# Side-chain replacements in a nanobody against a family 25 carbohydrate-binding module

The target is a carbohydrate binding module family 25 domain-containing protein from Eubacteriales.

Target sequence: MTKSLNAFTFSAPIQGVQVKPLKQDGKEIAVRYNGMLNQQGARQVWLHGGFGEGESWQEVKDYLMERTEEGWEQTVDIKDSQLNFCFRDDAQNWDNNSGVNWIYRIT

Starting nanobody, numbered sequentially rather than by an antibody scheme: QLQLVESGGGLVQAGGSMRLSCAASGTISSYQAGWHRQAPGKQRELVAKIMGTITYYDDSVKGRFTISRDNTKNTVYLQMNSLKVEDTAVYYCAAPDRDNPEKSYWGQGTQVTVSS

Folding the sequences together gives this model.
Amino acid sequence: MTKSLNAFTFSAPIQGVQVKPLKQDGKEIAVRYNGMLNQQGARQVWLHGGFGEGESWQEVKDYLMERTEEGWEQTVDIKDSQLNFCFRDDAQNWDNNSGVNWIYRIT
Amino acid sequence: QLQLVESGGGLVQAGGSMRLSCAASGTISSYQAGWHRQAPGKQRELVAKIMGTITYYDDSVKGRFTISRDNTKNTVYLQMNSLKVEDTAVYYCAAPDRDNPEKSYWGQGTQVTVSS
């Protein structure tokens, strides 16, 4: 078994967020959230994501996340050079990483 | 429009204590808030954040700093104990914009200077 068969693993957590590439080109990722909304007991979590490097996120969409043993998970297709994202619960509480959000860049 | 105003900074000797305050001009119900700091020549870094009763601390301040809030005063606090010269920085508070969740409101900052 070669090391390339295990290249796709979840990253180390950054403020409760881990990312795993699902494709070699990096345009499909799994996002795992185990941050403050989860720690506070949110019943539903949504990933709020958009694309582009500018201050205005493009093609903003809410992705309903699935509860797992590891937290909250969802797959995102990335249509540009980077995904910018944060999270909300079903009561409009936001975890935006204390103002800086999360960014995933295709490299 | 929500405005955040930090206060409580100043000069303190190493080993001392100081409490920073972040007063909000508007609604700050069960939302996330945080303290960041920026030392000269360094990038801004997260110090602590709070959501409801859940807190997070950077390893460099864990055990020495405590974030808390007073809902009756719409104010978030950072209690800083056992201060070190390395804690010298401008401290900023931040909270998400409830109407525009992609961005946050930031205060103007308060200087903390720890002398040896």
């Amino acid at each position: 078994m070669t090391k390339s068969l295990n290249a796709f693993t979840f990253s180390a957590p950054i403020q409760g967020v881990q990312v795993k590439p699902l494709k070699q080109d990096g345009k499909e990722i799994a996002v795992r959230y185990n941050g403050m909304l989860n720690q506070q007991g949110a019943r539903q979590v949504w990933l709020h994501g958009g694309f582009g490097e500018g201050e205005s996120w493009q093609e903003v969409k809410d992705y309903l996340m699935e509860r797992t043993e590891e937290g909250w998970e969802q797959t995102v297709d990335i249509k540009d050079s980077q995904l910018n994202f944060c999270f909300r619960d079903d009561a409009q509480n936001w975890d935006n990483n204390s103002g800086v959000n999360w960014i995933y860049r295709i490299t | 429009q929500l405005q955040l105003v930090e206060s409580g900074g100043g000069l303190v000797q190493a080993g001392g204590s100081m409490r920073l305050s972040c007063a909000a001009s508007g609604t700050i119900s069960s939302y996330q808030a945080g303290w960041h700091r920026q030392a000269p020549g360094k990038q801004r870094e997260l110090v602590a954040k709070i959501m409801g009763t859940i807190t997070y601390y950077d390893d460099s301040v864990k055990g020495r700093f405590t974030i808390s809030r007073d809902n009756t005063k719409n104010t978030v606090y950072l209690q800083m104990n056992s201060l070190k010269v390395e804690d010298t920085a401008v401290y900023y508070c931040a909270a998400p914009d409830r109407d525009n969740p992609e961005k946050s409101y930031w205060g103007q900052g308060t200087q903390v200077t720890v002398s040896s």

All structures and binding effects here are model predictions, and experiments might show something different.

1. The starting nanobody is the reference, and the first mutant puts lysine in place of its Ile54, a CDR2 residue resting against the target's Met36, Gln39 and Gln40. Computed binding goes down. Lysine keeps the glutamine contacts but loses Met36, which suggests that the methionine prefers a compact hydrophobic neighbor to a flexible, charged one.

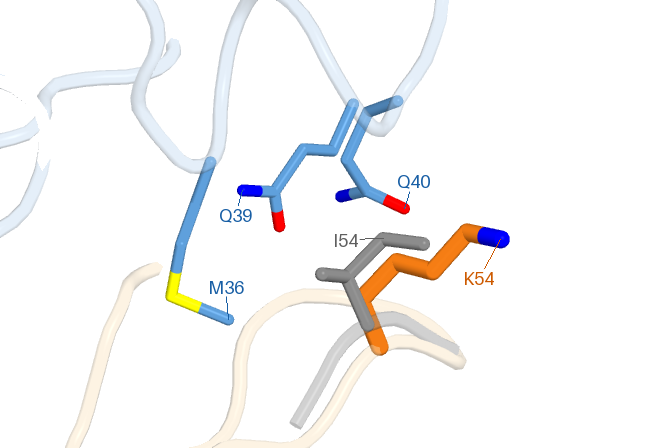
Lysine (orange) in place of Ile54 (gray), with target residues Met36, Gln39 and Gln40 in blue. Dashes in these pictures mark polar contacts in a single prediction; the text goes by what most predictions agree on, which may be fewer bonds.

2. Leucine goes in place of Gln32 in CDR1, where the glutamine hydrogen-bonds to the target's Asp95 and the backbone of Ser98. The mutant ranks about the same and is not kept. Leucine cannot make those bonds but still lies against Asp95, and the binder's Pro101 gains contact with target His48, perhaps offsetting the loss.

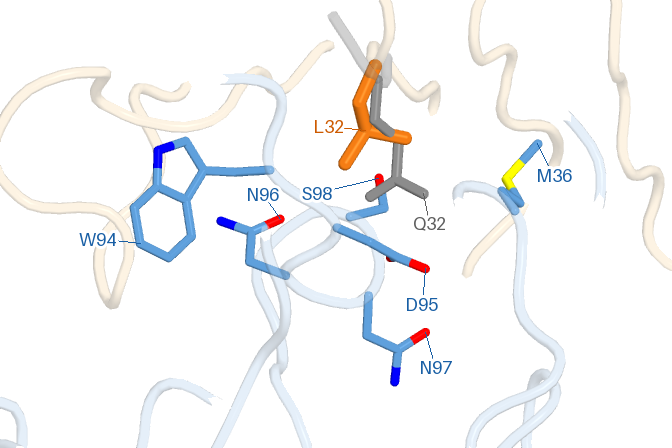
Leucine in place of Gln32, beside target Met36 and the stretch from Trp94 to Ser98.

3. This mutant has leucine in place of Met51, a CDR2 residue nestled among the target's Met36, Leu37, Gln40 and Asp95. It ranks higher and becomes the reference. Leucine touches the same residues, while the backbone of binder Thr53 gains a hydrogen bond to Gln40. A shorter, less flexible hydrophobic side chain may let the loop settle more closely against the target's helix.

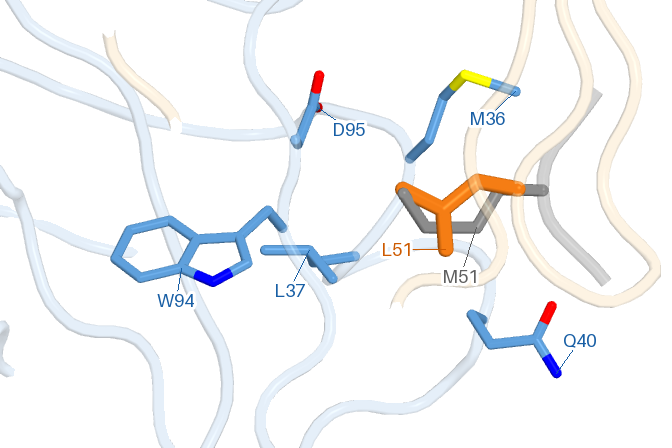
Leucine in place of Met51, among target Met36, Leu37, Gln40, Trp94 and Asp95.

4. In CDR3, isoleucine goes in place of Pro96, which leans on the target's Asn96. Computed binding goes down sharply. Isoleucine adds contact with target Trp94, but the nanobody shifts its pose, and its Gln32 loses hydrogen bonds to target Asp95 and the Asn96 backbone. Proline's ring probably holds the loop in a shape that suits the surrounding contacts.

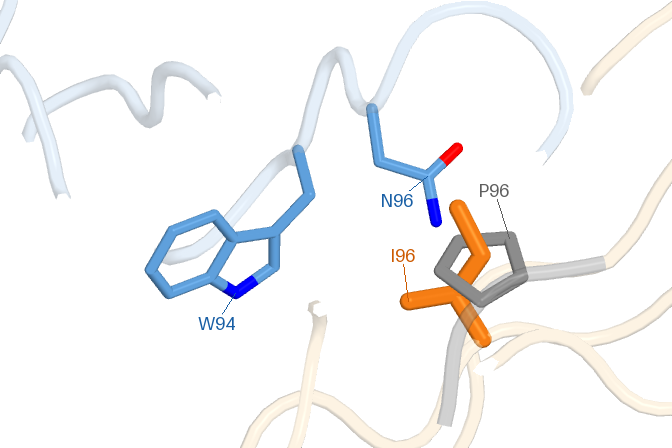
Isoleucine in place of Pro96, with target Trp94 and Asn96.

5. Threonine goes in place of Pro101, a CDR3 residue that sits against the target's Cys86 and Trp94 and hydrogen-bonds through its backbone to Asn96. The replacement is computed to be strongly unfavorable. Of those contacts, threonine retains only Trp94. Proline likely supplies both a nonpolar surface and a constrained backbone, and a small polar residue is a poor substitute for either.

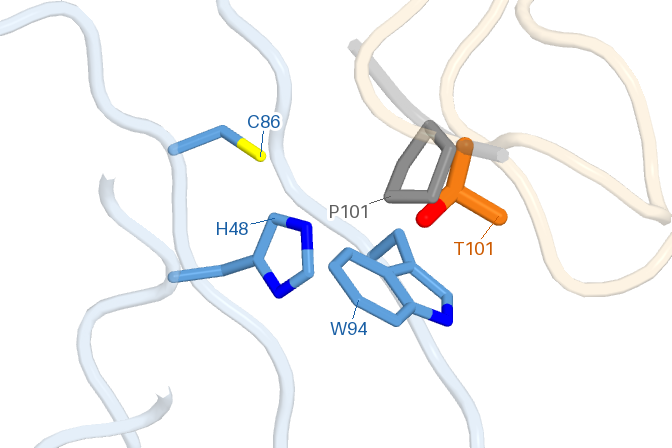
Threonine in place of Pro101, near target His48, Cys86 and Trp94.

6. Next is leucine in place of Ala33, a CDR1 residue that only grazes the target's Ser98. This mutant is expected to be a weaker binder. Leucine makes no more contact than alanine does, and the binder's Leu51 comes away from target Gln40 and Asp95. The added bulk may displace neighboring residues that do touch the target.

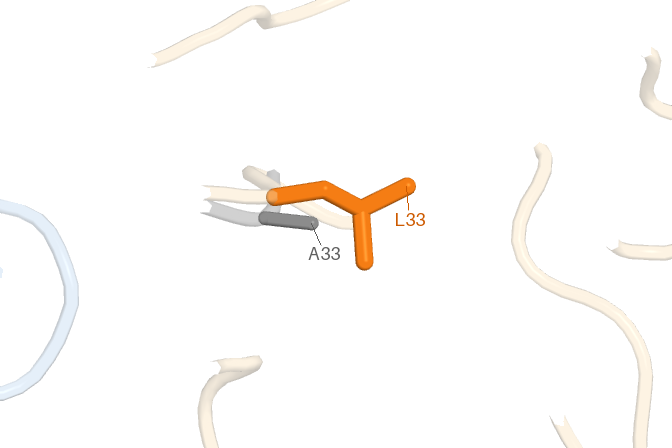
Leucine in place of Ala33, with no target residue close enough to be drawn.

7. Lysine goes in place of Ser30, which lies in CDR1 against the target's Trp94. The mutant ranks lower. Lysine leaves Trp94 and hydrogen-bonds to the backbone of target Ala91, while binder Tyr31 and Leu51 lose contact with target Asn93 and Gln40, respectively. The new bond apparently does not make up for the lost packing.

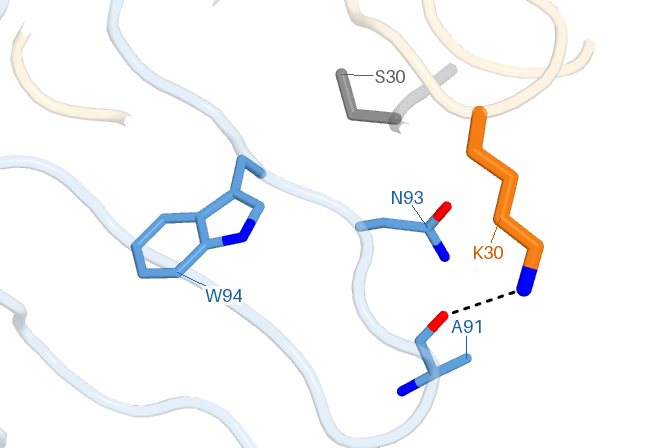
Lysine in place of Ser30, with target Ala91, Asn93 and Trp94.

8. This mutant carries asparagine in place of Tyr31, a CDR1 residue touching the target's Asn93. Computed binding is essentially unchanged, and tyrosine stays. Asparagine keeps the contact and adds a hydrogen bond to Asn93, but binder Thr53 loses a bond to target Gln40. Gains and losses may cancel, and the aromatic ring seems dispensable.

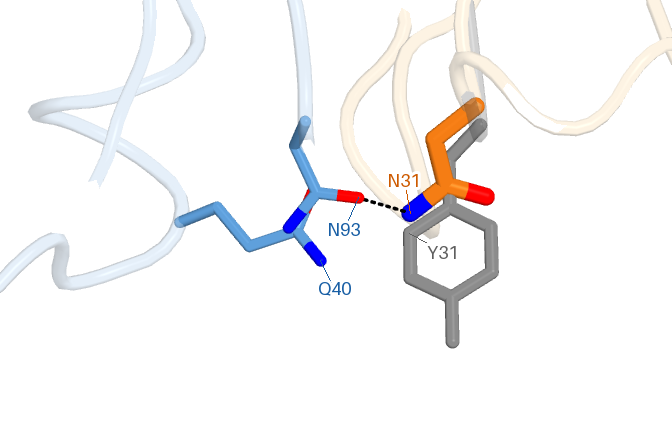
Asparagine in place of Tyr31, with target Gln40 and Asn93.

9. Threonine goes in place of Ser30, the CDR1 neighbor of the target's Trp94. Computed binding goes up, so the reference now carries both Thr30 and Leu51. Threonine itself makes no lasting contact with the target. However, binder Gln32 trades its hydrogen bond to target Asp95 for bonds to Asn96 and the Asn97 backbone, and the backbone of binder Gly34 bonds to target Ser98. The benefit is probably indirect, with the branched side chain favoring a CDR1 shape that fits this target loop.

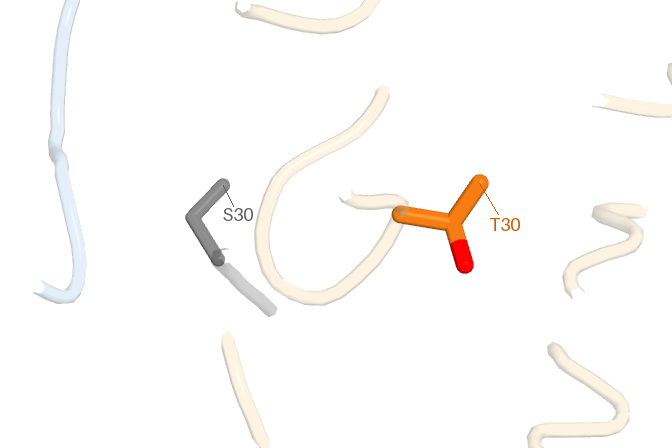
Threonine in place of Ser30, with the serine version laid onto the mutant's pose and no target residue near enough to draw.

10. In CDR2, tyrosine goes in place of Leu51, which contacts the target's Met36, Leu37, Gln40 and Asp95. The mutant ranks far lower. Tyrosine reaches target Trp94 and hydrogen-bonds to its backbone, but loses Leu37. Binder Gln32 and Gly34 also lose their bonds to target Asn97 and Ser98, respectively. The ring may be too large to fit without disturbing CDR1.

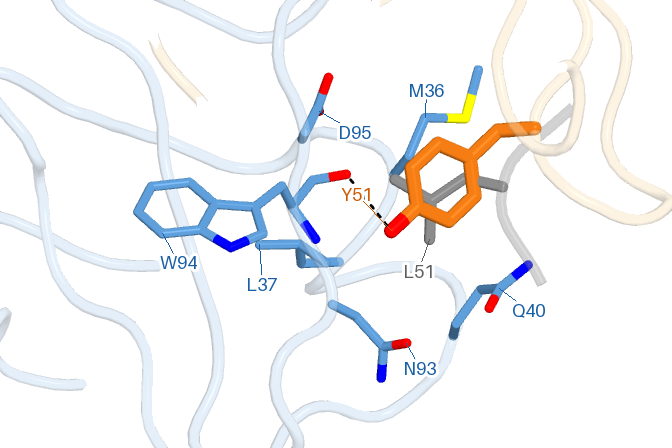
Tyrosine in place of Leu51, among target Met36, Leu37, Gln40, Asn93, Trp94 and Asp95.

11. Valine in place of Ile54 shortens the CDR2 side chain that meets the target's Met36, Gln39 and Gln40. The replacement is computed to be neutral and is not carried forward. Valine keeps these partners and adds a backbone hydrogen bond to Gln40, while binder Tyr56 loses its bond to target Gln15. Either branched hydrophobic residue seems able to cover this patch.

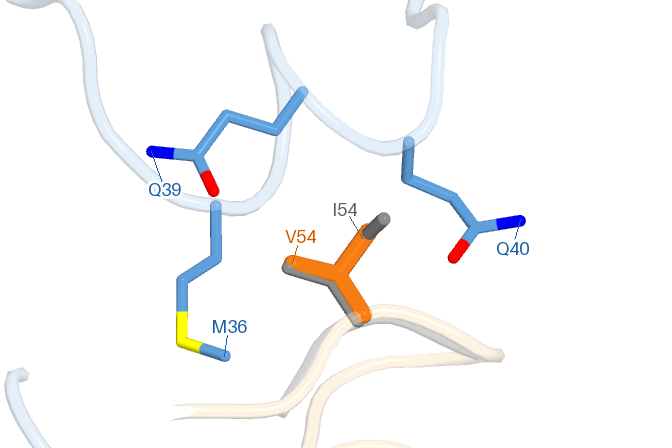
Valine in place of Ile54, with target Met36, Gln39 and Gln40.

12. Tyrosine goes in place of Gln32 in CDR1. The glutamine now touches the target's Asp95 and hydrogen-bonds to the Asn96 side chain and the backbone of Asn96, Asn97 and Ser98. Computed binding goes down. Tyrosine bonds to Asp95 and still reaches the backbone of Asn97 and Ser98, but binder Gly34 and His36 lose their bonds to that serine. The larger residue appears to make its contacts at its neighbors' expense.

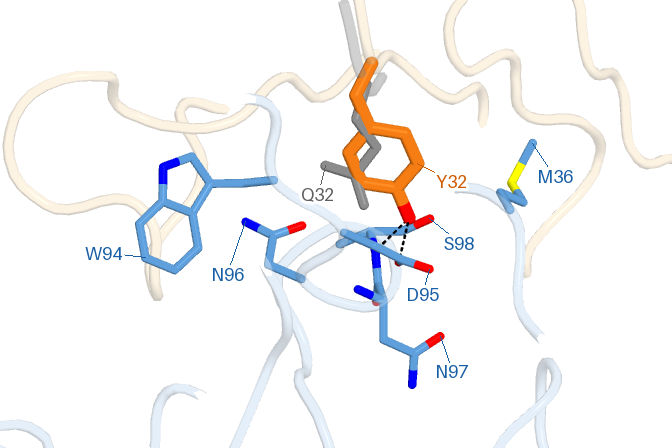
Tyrosine in place of Gln32, beside target Met36 and Trp94 through Ser98.

13. This mutant has proline in place of Ile50, a CDR2 residue in only marginal contact with the target's Met36. It is expected to be a much weaker binder. No reliable bound arrangement emerges, so there are no new contacts to interpret. Proline lacks a backbone amide hydrogen and may disrupt the strand that positions the binder's Lys49 and Leu51.

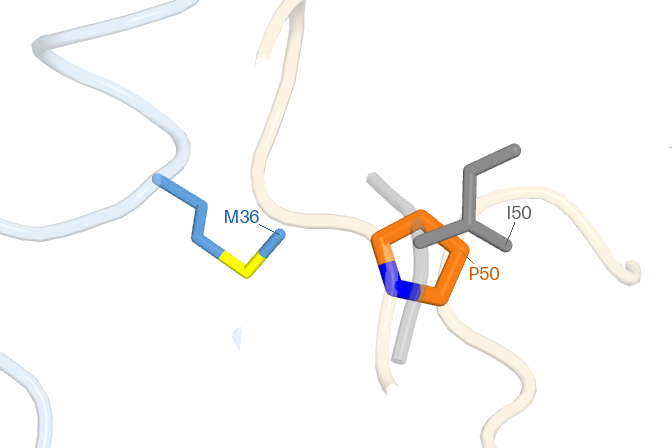
Proline in place of Ile50, with the mutant laid onto the reference pose near target Met36.

14. Phenylalanine goes in place of Leu51, the CDR2 residue surrounded by the target's Met36, Leu37, Gln40 and Asp95. Computed binding goes down steeply. The ring keeps all these partners and adds target Trp94, yet binder Tyr31 leaves target Asn93, and binder Gly34 and Thr53 lose backbone bonds to the target. Since tyrosine fares similarly, aromatic bulk is a likelier cause than tyrosine's hydroxyl.

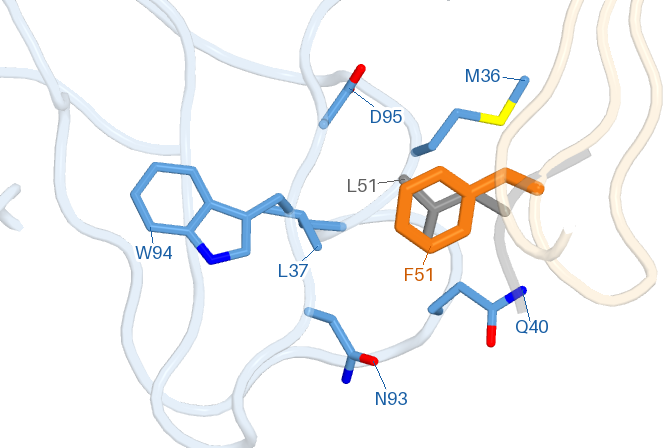
Phenylalanine in place of Leu51, among target Met36, Leu37, Gln40 and Asn93 through Asp95.

15. Methionine goes in place of Thr55, which sits in CDR2 and just brushes the target's Met36. The mutant ranks level with the reference, which is retained. Methionine also makes only glancing contact with Met36, so this position is probably poorly placed to use a longer side chain.

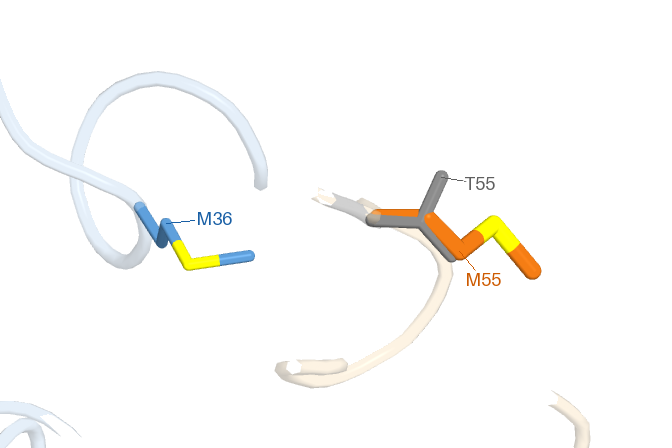
Methionine in place of Thr55, near target Met36.

16. Leucine goes in place of Gln32 again, this time in a reference where the CDR1 glutamine hydrogen-bonds along the target's Asn96, Asn97 and Ser98. The replacement is computed to be strongly unfavorable. Leucine touches target Asp95 and Ser98 but makes none of those bonds, and binder Leu51, Arg98 and Pro101 also lose contacts. The same replacement is neutral in the starting nanobody, which suggests that glutamine matters more once Leu51 and Thr30 are present.

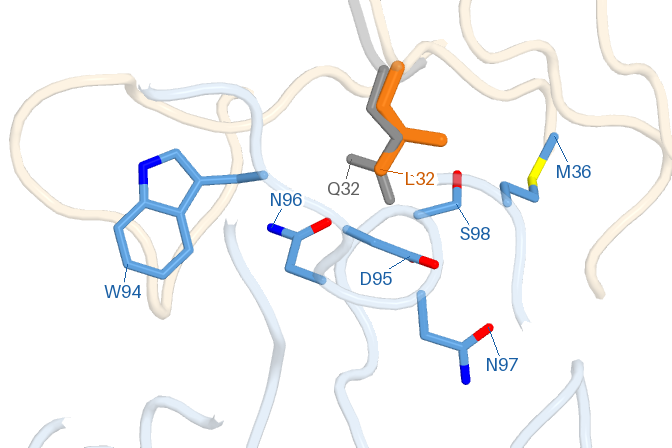
Leucine in place of Gln32, with target Met36 and residues Trp94 to Ser98.

17. In CDR3, glycine goes in place of Pro96, which in this reference only skims the target's Trp94 and Asn96. The mutant ranks far lower. Glycine makes faint contact with target Asn96, Ser98 and Gly99. Meanwhile, binder Gln32 rearranges its contacts, and Gly34 loses its bond to target Ser98. With both a larger and a smaller residue faring badly here, proline's backbone constraint is the likely missing ingredient.

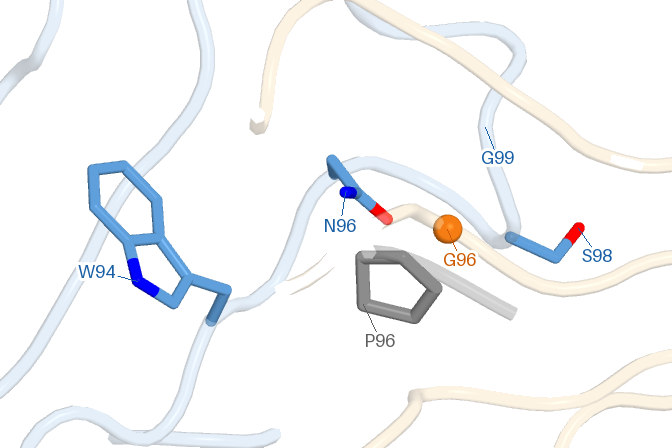
Glycine in place of Pro96, with target Trp94, Asn96, Ser98 and Gly99.

18. This mutant carries histidine in place of Gly52, a CDR2 residue that hardly reaches the target's Gln40. It is expected to be a much weaker binder. Histidine rests against Gln40, but the adjacent binder Thr53 loses its hydrogen bonds to that residue. The turn may need glycine's small size, its backbone freedom or both.

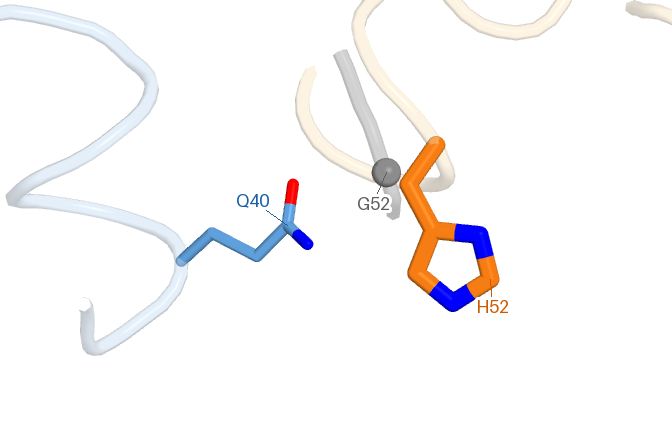
Histidine in place of Gly52, beside target Gln40.

19. Asparagine goes in place of Lys103, a CDR3 residue lying against the target's Glu55. Computed binding holds steady, and the reference is unchanged. Asparagine scarcely meets Glu55, so the pairing of opposite charges seems to contribute little here, perhaps because water screens it.

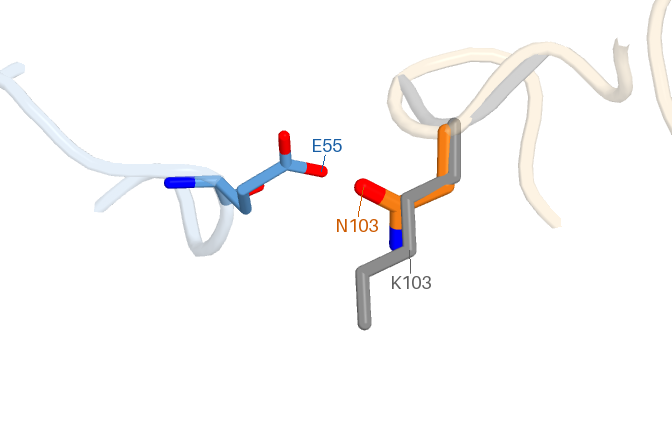
Asparagine in place of Lys103, near target Glu55.

The best design overall is mutant 9, with threonine in place of Ser30 and leucine in place of Met51. It ranks far higher than the starting nanobody, and its interface is predicted with confidence.

Final sequence: QLQLVESGGGLVQAGGSMRLSCAASGTISTYQAGWHRQAPGKQRELVAKILGTITYYDDSVKGRFTISRDNTKNTVYLQMNSLKVEDTAVYYCAAPDRDNPEKSYWGQGTQVTVSS

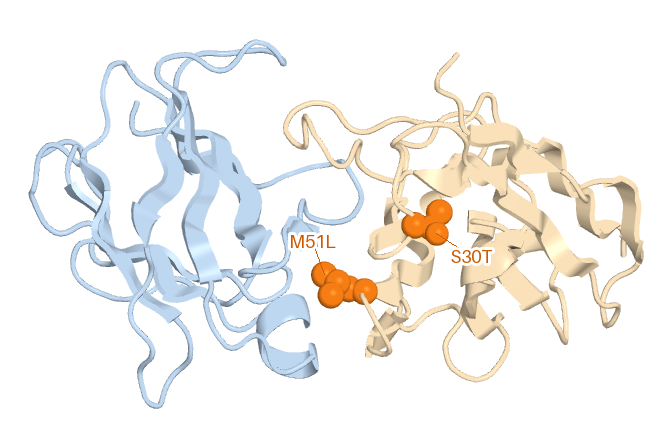
The whole final complex, with the target in pale blue, the binder in pale orange and its Thr30 and Leu51 side chains as orange spheres.

The predictions favor a binder that meets the target's Asn96 to Ser98 loop with hydrogen bonds. On the nanobody, these come from Gln32, His36, Lys49, Ser104 and the backbones of Gly34 and Pro101. With that network in place, glutamine is preferred to leucine or tyrosine at position 32. Threonine at position 30 appears to support it indirectly, whereas lysine there is unfavorable.

Against the target helix bearing Met36, Leu37, Gln39 and Gln40, the predictions favor medium-sized aliphatic side chains: leucine at binder position 51 and isoleucine or valine at 54. In CDR3, the binder's Pro101 covers target Cys86 and Trp94. Binder Glu102 bonds to target His48, and binder Tyr56 to target Gln15, though no mutant tests either position.

Computed binding also favors keeping the residues that probably shape the binder's loops, namely Ala33, Ile50, Gly52 and Pro96, even though they hardly touch the target. Positions 31, 55 and 103 tolerate the replacements tried. The changes predicted to be worth avoiding are aromatic rings at 51, lysine at 54, added bulk at 33 or 52, proline at 50 and the loss of either CDR3 proline.